Edits to a minibinder against an Asp23/Gls24 family protein

The target is an Asp23/Gls24 family envelope stress response protein from Bacillaceae.

Target sequence: MSEGALLRVGDISTLGKVEIAPEVLEVIASIAAEKVPGVASMRGNFASDVAERLGKKTHGKGIKLELSEKAVDIEVYIVITFGYTIPTIAKQLQEHVKQAIETMTGIRISQVNVHVVGVNTIPAAEGQKAEDTE

Starting binder sequence: MEMTFIFRRNDDEPDAQDIYIFIKAKAKHLDVFAEELRKRFGAKILSMDEDGKLIAEIIIPDEKLNETFNRLFRALMELDARLNQ

Here is the predicted structure of the unmutated complex.
């Protein structure tokens, strides 16, 4: 996880070059992922969550960039809302995150790998919707 | 039991998903999970250890993804429930 390098956007113009910090890609990916119905929350890995509780700050909650010589891969860590079809959410994340980054930045994404680390349950006694019909 | 699933688009078949299944459970139960995954779903067991960690891989074409994954997920949950009865 070496995030010091800037990512180049498109061809260099005669007026200069455009570069994007990797943290911007993480923000774009996070926003896109949170809009997919069925994603209950974005979640860091266990070590990252523990560090936050001990007062250490982490970046890119739920998103990890993997940069190589020829590819940009995105790791997405999510908790899914009970009742949604897990593989469908995973495919929607793969598509929406890739599309959002490529559309906004022009940077090609090779893989979006979706880590389903939990499923939230919706309590049967949640009254906001049930009481109106009973 | 704890489970994590990783969905990765297959490198050679863009209409298929590689699914990695990580299970953390009691070590004495791992053989049962591994046998279910291998024999019923054709999964490849990548590792098992004495700390209760099991890693398996299954490749599912998109057209059968929801059906097969749902059967797999349900089977694992039912097996866990029986093992802890």
């Amino acid at each position: 996880m070496s995030e010091g390098a800037l990512l180049r956007v498109g061809d260099i113009s005669t007026l200069g070059k455009v570069e994007i910090a990797p943290e911007v890609l993480e923000v774009i990916a996070s926003i896109a992922a949170e809009k997919v119905p069925g994603v209950a929350s974005m979640r860091g890995n266990f070590a990252s969550d523990v560090a936050e509780r001990l007062g250490k700050k982490t970046h890119g909650k739920g998103i990890k960039l993997e940069l190589s010589e020829k590819a940009v891969d995105i790791e997405v860590y999510i908790v899914i809302t009970f009742g949604y079809t897990i593989p469908t959410i995973a495919k929607q994340l793969q598509e929406h995150v890739k599309q959002a980054i490529e559309t906004m930045t022009g940077i090609r994404i090779s893989q979006v790998n979706v880590h389903v680390v939990g499923v939230n349950t919706i309590p049967a006694a949640e009254g906001q919707k049930a009481e109106d019909t009973e | 039991m704890e489970m994590t699933f990783i969905f990765r688009r297959n490198d050679d078949e863009p209409d298929a998903q590689d699914i990695y299944i990580f299970i953390k459970a009691k070590a004495k139960h791992l053989d049962v999970f591994a046998e279910e995954l291998r024999k019923r779903f054709g999964a490849k067991i990548l590792s098992m250890d004495e700390d209760g960690k099991l890693i398996a891989e299954i490749i599912i074409p998109d057209e059968k993804l929801n059906e097969t994954f749902n059967r797999l997920f349900r089977a694992l949950m039912e097996l866990d429930a029986r093992l802890n009865q």

All structures and outcomes described here are computed predictions, not measurements.

1. This variant has glutamine in place of Arg8, a residue of the binder's first strand that lies against the target's Gln111 and Asn113. It is predicted to bind far less well than the starting design, which remains the current lead. Gln8 touches the same target residues, but the binder's Arg9 loses a hydrogen bond to the target's Gln94. Arginine's length or charge may help to seat this end of the strand.

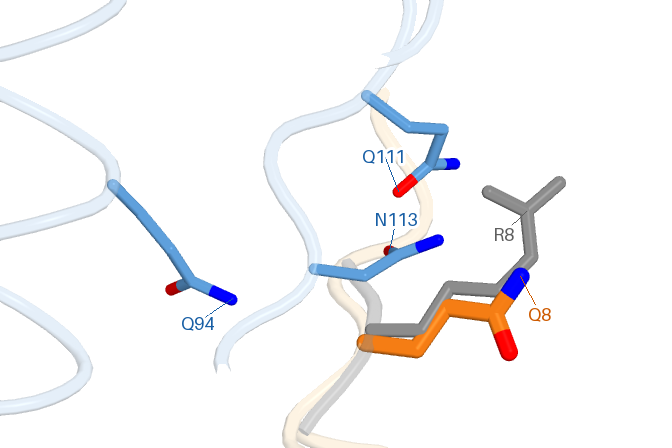
Glutamine in place of Arg8 near the target's Gln94, Gln111 and Asn113, with the old side chain gray, the new one orange and target residues blue. The close-ups each come from a single predicted structure, whose polar contacts are dashed; only those that persist from model to model count as bonds in the text.

2. The edit is tyrosine in place of Ile6, which rests on the target's His115 from the same binder strand. The modelled interaction suffers greatly, and the edit is dropped. Tyr6 keeps the contact with His115 and also touches and hydrogen-bonds to the target's Asn113, while the backbone of the binder's Phe7 loses its hydrogen bond to the target's Gln94. The bulky ring probably gains its contacts by disturbing its neighbour.

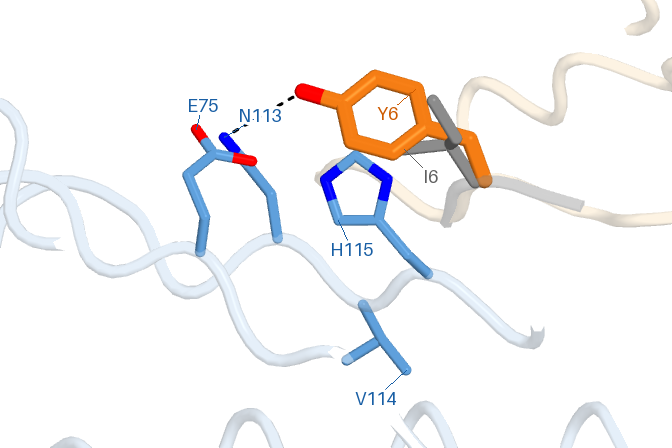
Tyrosine in place of Ile6, with the target's Asn113, Val114 and His115.

3. Here the binder has glutamine in place of Phe7. The phenylalanine sits among the target's Ile86, Pro87, Ala90 and Val116, and its backbone hydrogen-bonds to Gln94 and to the backbone of Val114. With this edit, the predicted association deteriorates sharply, so Phe7 stays. The variant has no reliably modelled placement on the target. A polar amide is presumably a poor substitute for an aromatic ring in this hydrophobic patch between helix and strand.

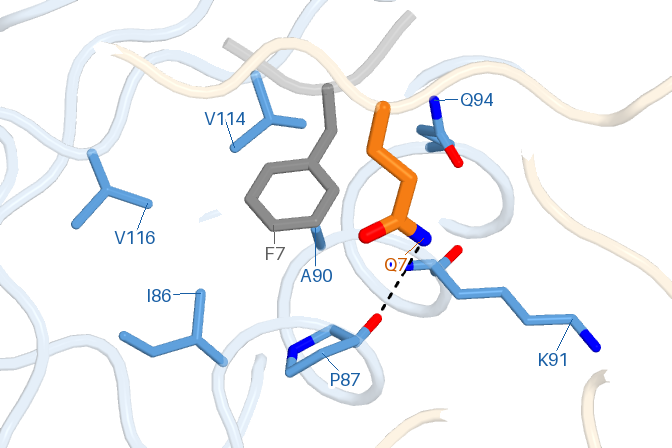
Glutamine in place of Phe7, with target residues including Ile86, Pro87, Ala90 and Val116.

4. This variant has threonine in place of Ile6, the binder residue resting on the target's His115. Adding the edit should make binding tighter, by prediction, and the variant becomes the current lead. Thr6 still lies against His115 and now hydrogen-bonds to it. Threonine keeps the branching at the beta carbon that suits a strand, and it likely succeeds by offering a hydroxyl to the histidine without the bulk of tyrosine.

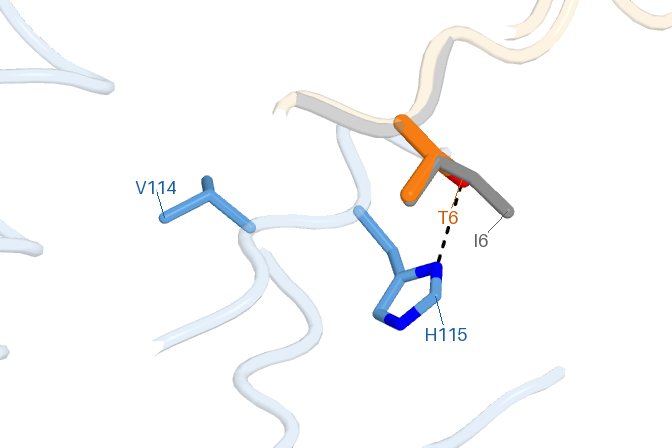
Threonine in place of Ile6, with the target's Val114 and His115.

5. The edit is again glutamine in place of Arg8, now with Thr6 present and the arginine still lying against the target's Gln111 and Asn113. As a result, predicted affinity falls steeply, and the arginine is retained. The binder shifts on the target, and Gln8 touches only Asn113. The binder's Asp11 and Gln17 lose their hydrogen bonds to the target's Gln111 and Gln94, respectively. Binder Leu65 leaves the target's Lys91, while binder Arg9 moves against Gln94 and the like-charged Lys91. The result in both backgrounds suggests that Arg8 helps position the residues around it.

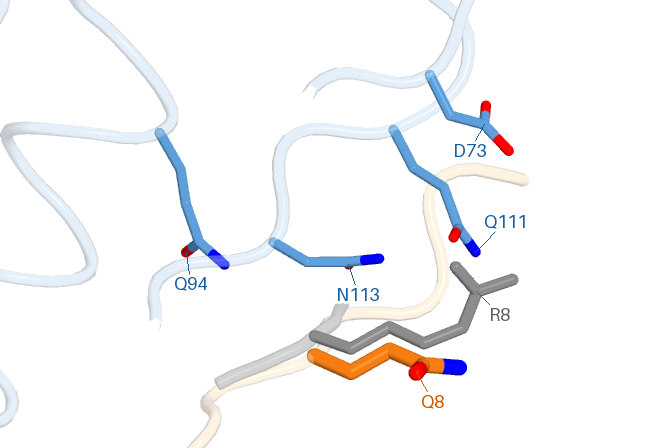
Glutamine in place of Arg8 in the Thr6 binder, with the target's Asp73, Gln94, Gln111 and Asn113.

6. Here the binder has asparagine in place of Asp11, a loop residue that hydrogen-bonds to the target's Gln111. The variant is predicted to underperform the current lead by a wide margin and is set aside. Asn11 bonds instead to the backbone of the target's Ser110. The binder's Arg8 and Arg9 lose their hold on Gln111, and its Gln17 no longer bonds to the target's Gln94. Arg9 again settles against the target's Lys91 and Gln94. Since the side chain barely changes in size, the carboxylate itself seems to organize this loop.

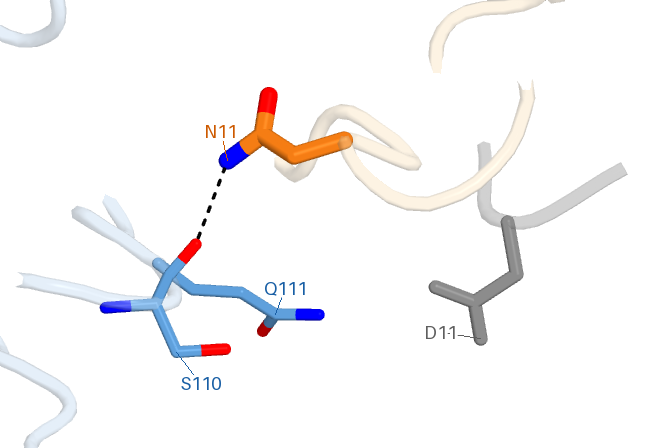
Asparagine in place of Asp11, with the target's Ser110 and Gln111 and the earlier binder laid onto the new pose.

7. The edit is methionine in place of Phe69, which extends from the binder's second helix onto the target's Ile86 and Pro87. The computed interaction suffers badly, and the current lead stands. Met69 reaches Pro87 but not Ile86, and a new contact between the binder's Asn66 and Pro87 does not compensate. A slender, flexible chain probably covers this surface less well than a broad ring.

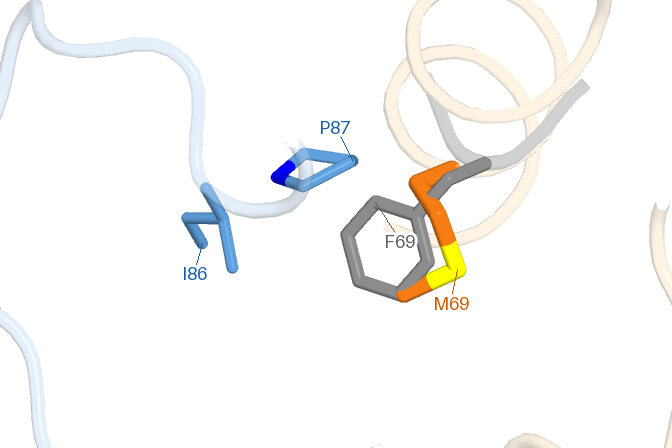
Methionine in place of Phe69, with the target's Ile86 and Pro87.

8. This variant has alanine in place of Phe69, the binder ring that covers the target's Ile86 and Pro87. With alanine, the modelled association seems to deteriorate severely, and the edit is not kept. No dependable bound arrangement emerges. A methyl group is likely too short to reach across, leaving the hydrophobic surface uncovered.

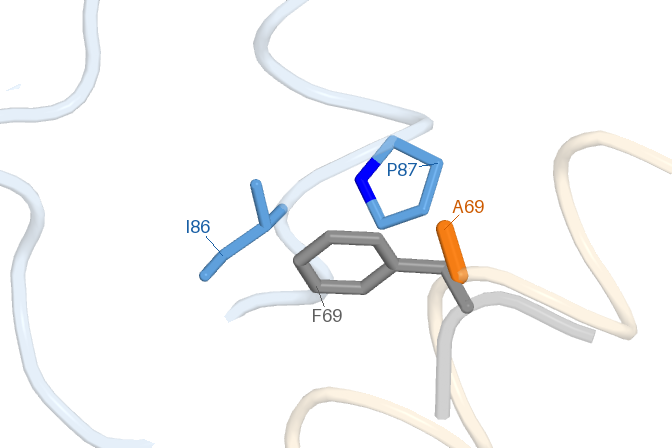
Alanine in place of Phe69, with the target's Ile86 and Pro87.

9. Here the binder has threonine in place of Gln17, which hydrogen-bonds from the second strand to the target's Gln94. Adding this edit is expected to make binding much weaker, so the glutamine stays. Thr17 makes no consistent contact with the target. The binder's Leu65 also loses touch with the target's Lys91, and its Arg9 comes close to that lysine's positive charge. Threonine is polar too, but apparently lacks the reach that the bond requires.

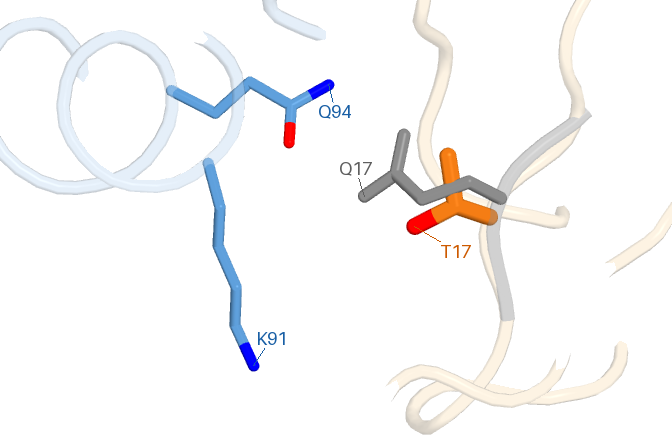
Threonine in place of Gln17, with the target's Lys91 and Gln94.

10. The edit is isoleucine in place of Asn66, a residue of the binder's second helix that touches the target's Thr85 and hydrogen-bonds to Thr88. As a result, computed affinity decreases greatly, and the edit is discarded. The binder can no longer be placed with confidence. Isoleucine offers no partner for the hydroxyl of Thr88, and its branching may also sit poorly in the helix.

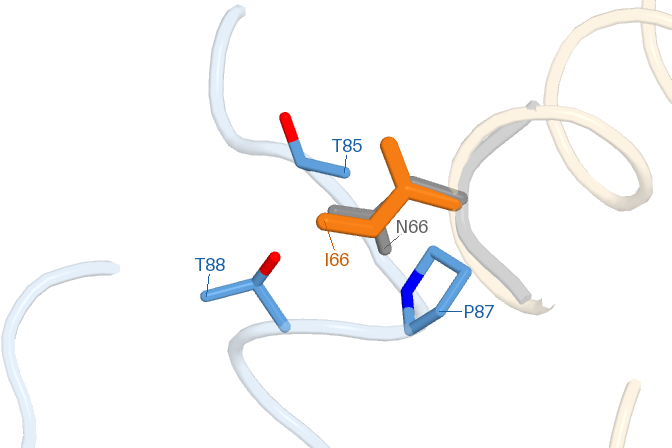
Isoleucine in place of Asn66, with the target's Thr85, Pro87 and Thr88 and the variant laid onto the earlier pose.

11. This variant has histidine in place of Arg9, on the binder's first strand. In the current lead, the arginine hydrogen-bonds to the backbone of the target's Ser110, bonds through its own backbone to Gln111, and lies near the like-charged Lys98. The variant is predicted to fall far short of the current lead and is not adopted. His9 keeps only the backbone bond to Gln111. Any relief from charge repulsion seems to be outweighed by the loss of arginine's reach and hydrogen bonding.

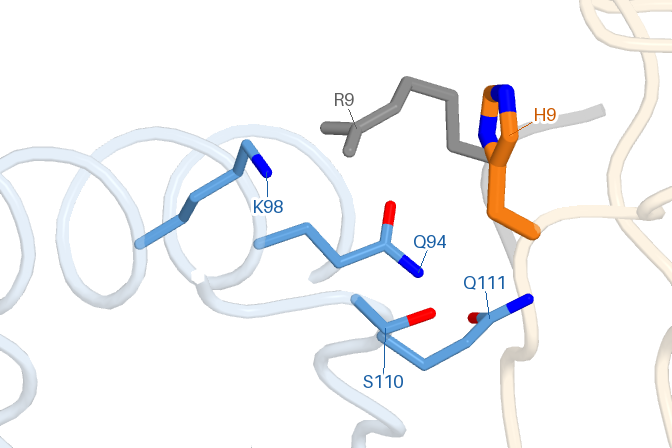
Histidine in place of Arg9, with the target's Gln94, Lys98, Ser110 and Gln111.

12. Here the binder has proline in place of Met1, at its amino terminus, where the methionine has no lasting contact with the target. The predicted interaction benefits, and this variant, which retains Thr6, becomes the current lead. Pro1 makes no lasting contact either, so the contacts at this position do not explain the gain. Proline may stiffen the start of the chain, but that is conjecture.

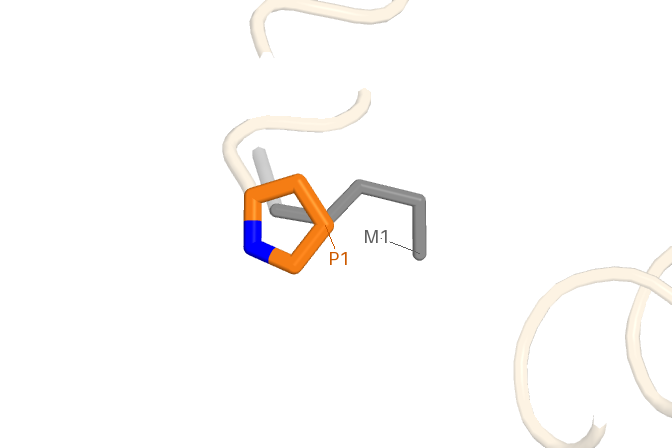
Proline in place of Met1, with the earlier binder laid onto the new pose and no target residue near enough to draw.

13. The edit is leucine in place of Phe69, the binder's helical contact with the target's Ile86 and Pro87. With leucine, the predicted association worsens drastically, and Phe69 is kept. The modelling finds no trustworthy position for the binder. Together with methionine and alanine, this suggests that hydrophobicity alone is insufficient and that the site needs the size and flat face of the ring.

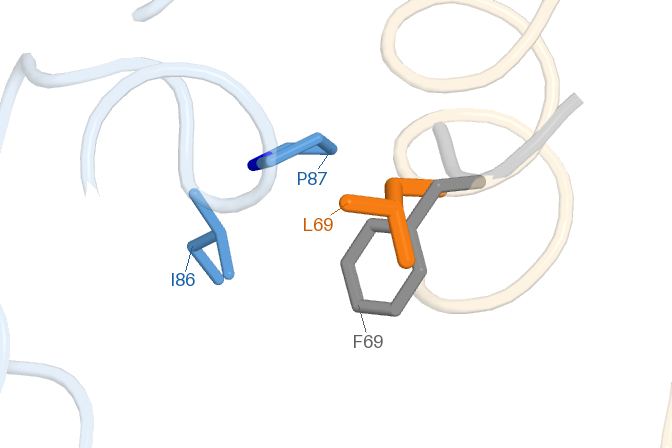
Leucine in place of Phe69, with the target's Ile86 and Pro87 and the variant laid onto the earlier pose.

14. This variant has glutamate in place of Thr4, which touches the target's Val117 from early in the binder's first strand. Adding the edit should leave predicted binding about the same, and the current lead is unchanged. Glu4 also rests on Val117. Its methylene groups can probably supply that contact while the charged tip remains in solvent.

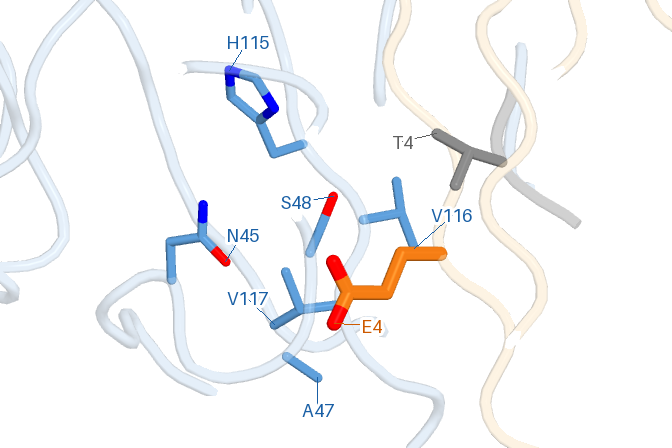
Glutamate in place of Thr4, with target residues including His115, Val116 and Val117.

15. Here the binder has valine in place of Asn66, which lies against the target's Thr85 and hydrogen-bonds to Thr88. As a result, predicted affinity drops heavily, and the asparagine stays. As with isoleucine, no convincing complex is modelled. Valine is close to asparagine in size, so excess bulk is an unlikely cause. Both replacements remove the amide and put a beta-branched residue in a helix, and either effect could be responsible.

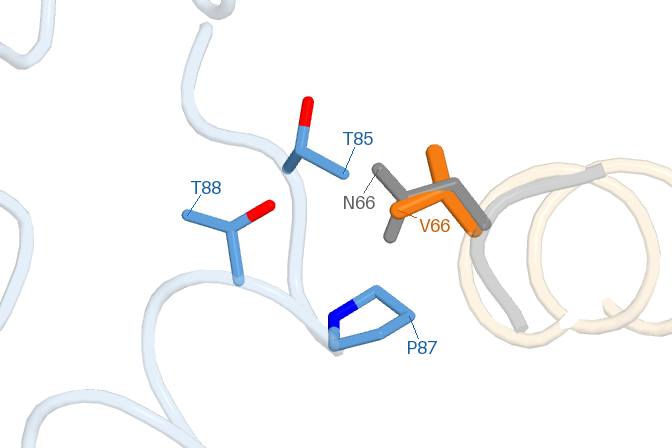
Valine in place of Asn66, with the target's Thr85, Pro87 and Thr88 and the variant laid onto the earlier pose.

16. The edit is leucine in place of Ala75, a residue of the binder's second helix with no regular target contact. The variant is predicted to roughly match the current lead and is not carried forward. Leu75 likewise stays clear of the target. Both residues suit a helix, and the added bulk appears to be accommodated away from the interface.

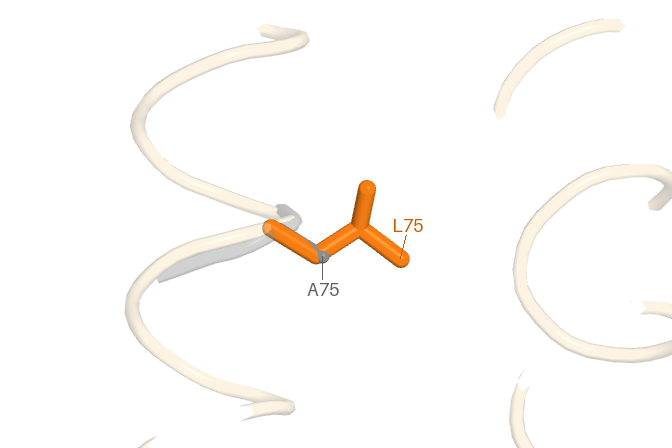
Leucine in place of Ala75, with no target residue near enough to draw.

17. This variant has valine in place of Tyr20, which sits in the binder's second strand without consistently touching the target. The modelled interaction suffers greatly, and the tyrosine is retained. The variant has no reliable bound position, a result that direct contacts cannot explain. The ring may support the binder's own fold and so hold the contacting strands in shape.

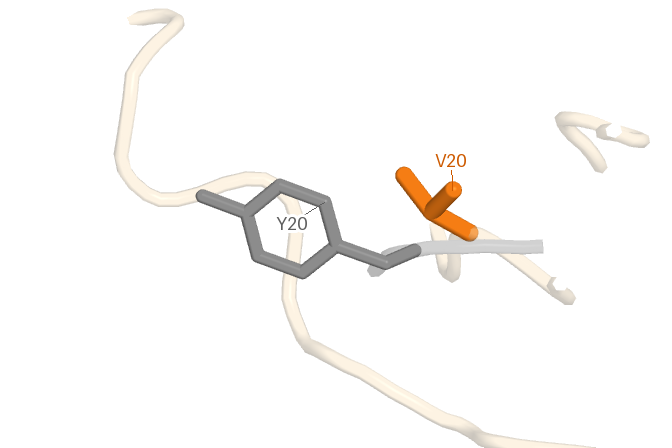
Valine in place of Tyr20, with no target residue near enough to draw.

The best design overall carries proline in place of Met1 and threonine in place of Ile6. It is predicted to bind better than the starting design, with a confidently modelled interface.

Final binder sequence: PEMTFTFRRNDDEPDAQDIYIFIKAKAKHLDVFAEELRKRFGAKILSMDEDGKLIAEIIIPDEKLNETFNRLFRALMELDARLNQ

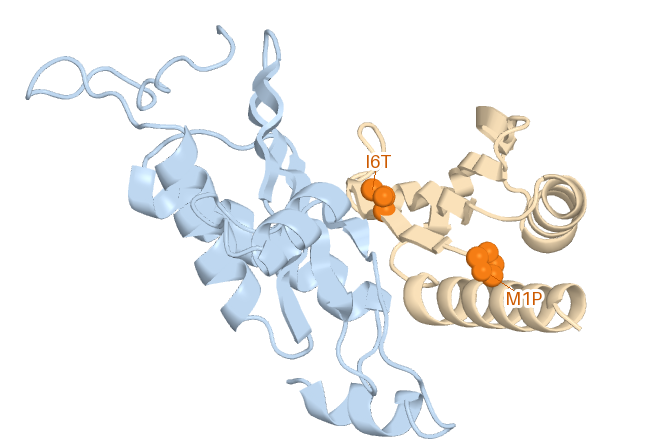
The final complex, with the target pale blue, the binder pale orange and the side chains that differ from the start as orange spheres.

The predictions favor a binder strand that pairs with the target's strand, through backbone hydrogen bonds from binder Phe5 to target Val116 and from binder Phe7 to target Val114. They favor aromatic rings at binder positions 7 and 69, over the hydrophobic patch around the target's Ile86 and Pro87. The binder's Leu65 adds packing on the target's Pro87 and Lys91, and its Asp62 forms a salt bridge with Lys91, although neither binder residue is varied here.

Around this core, the predictions favor polar side chains of the appropriate length: threonine at binder position 6 for the target's His115, glutamine at 17 for Gln94, and asparagine at 66 for Thr88. Arginines at 8 and 9 and aspartate at 11 are preferred along the target's Ser110 to Asn113. Binder positions 4 and 75 tolerate the replacements tried, and proline is favored at position 1 for reasons that remain unclear.

The predictions argue against replacing either core ring with a nonaromatic side chain, putting a bulky ring at position 6, or placing a branched hydrophobic residue at 66. They also disfavor shortening or neutralizing the polar residues near the target's Gln94 and Gln111, and trimming the binder's Tyr20, which seems to matter even without touching the target.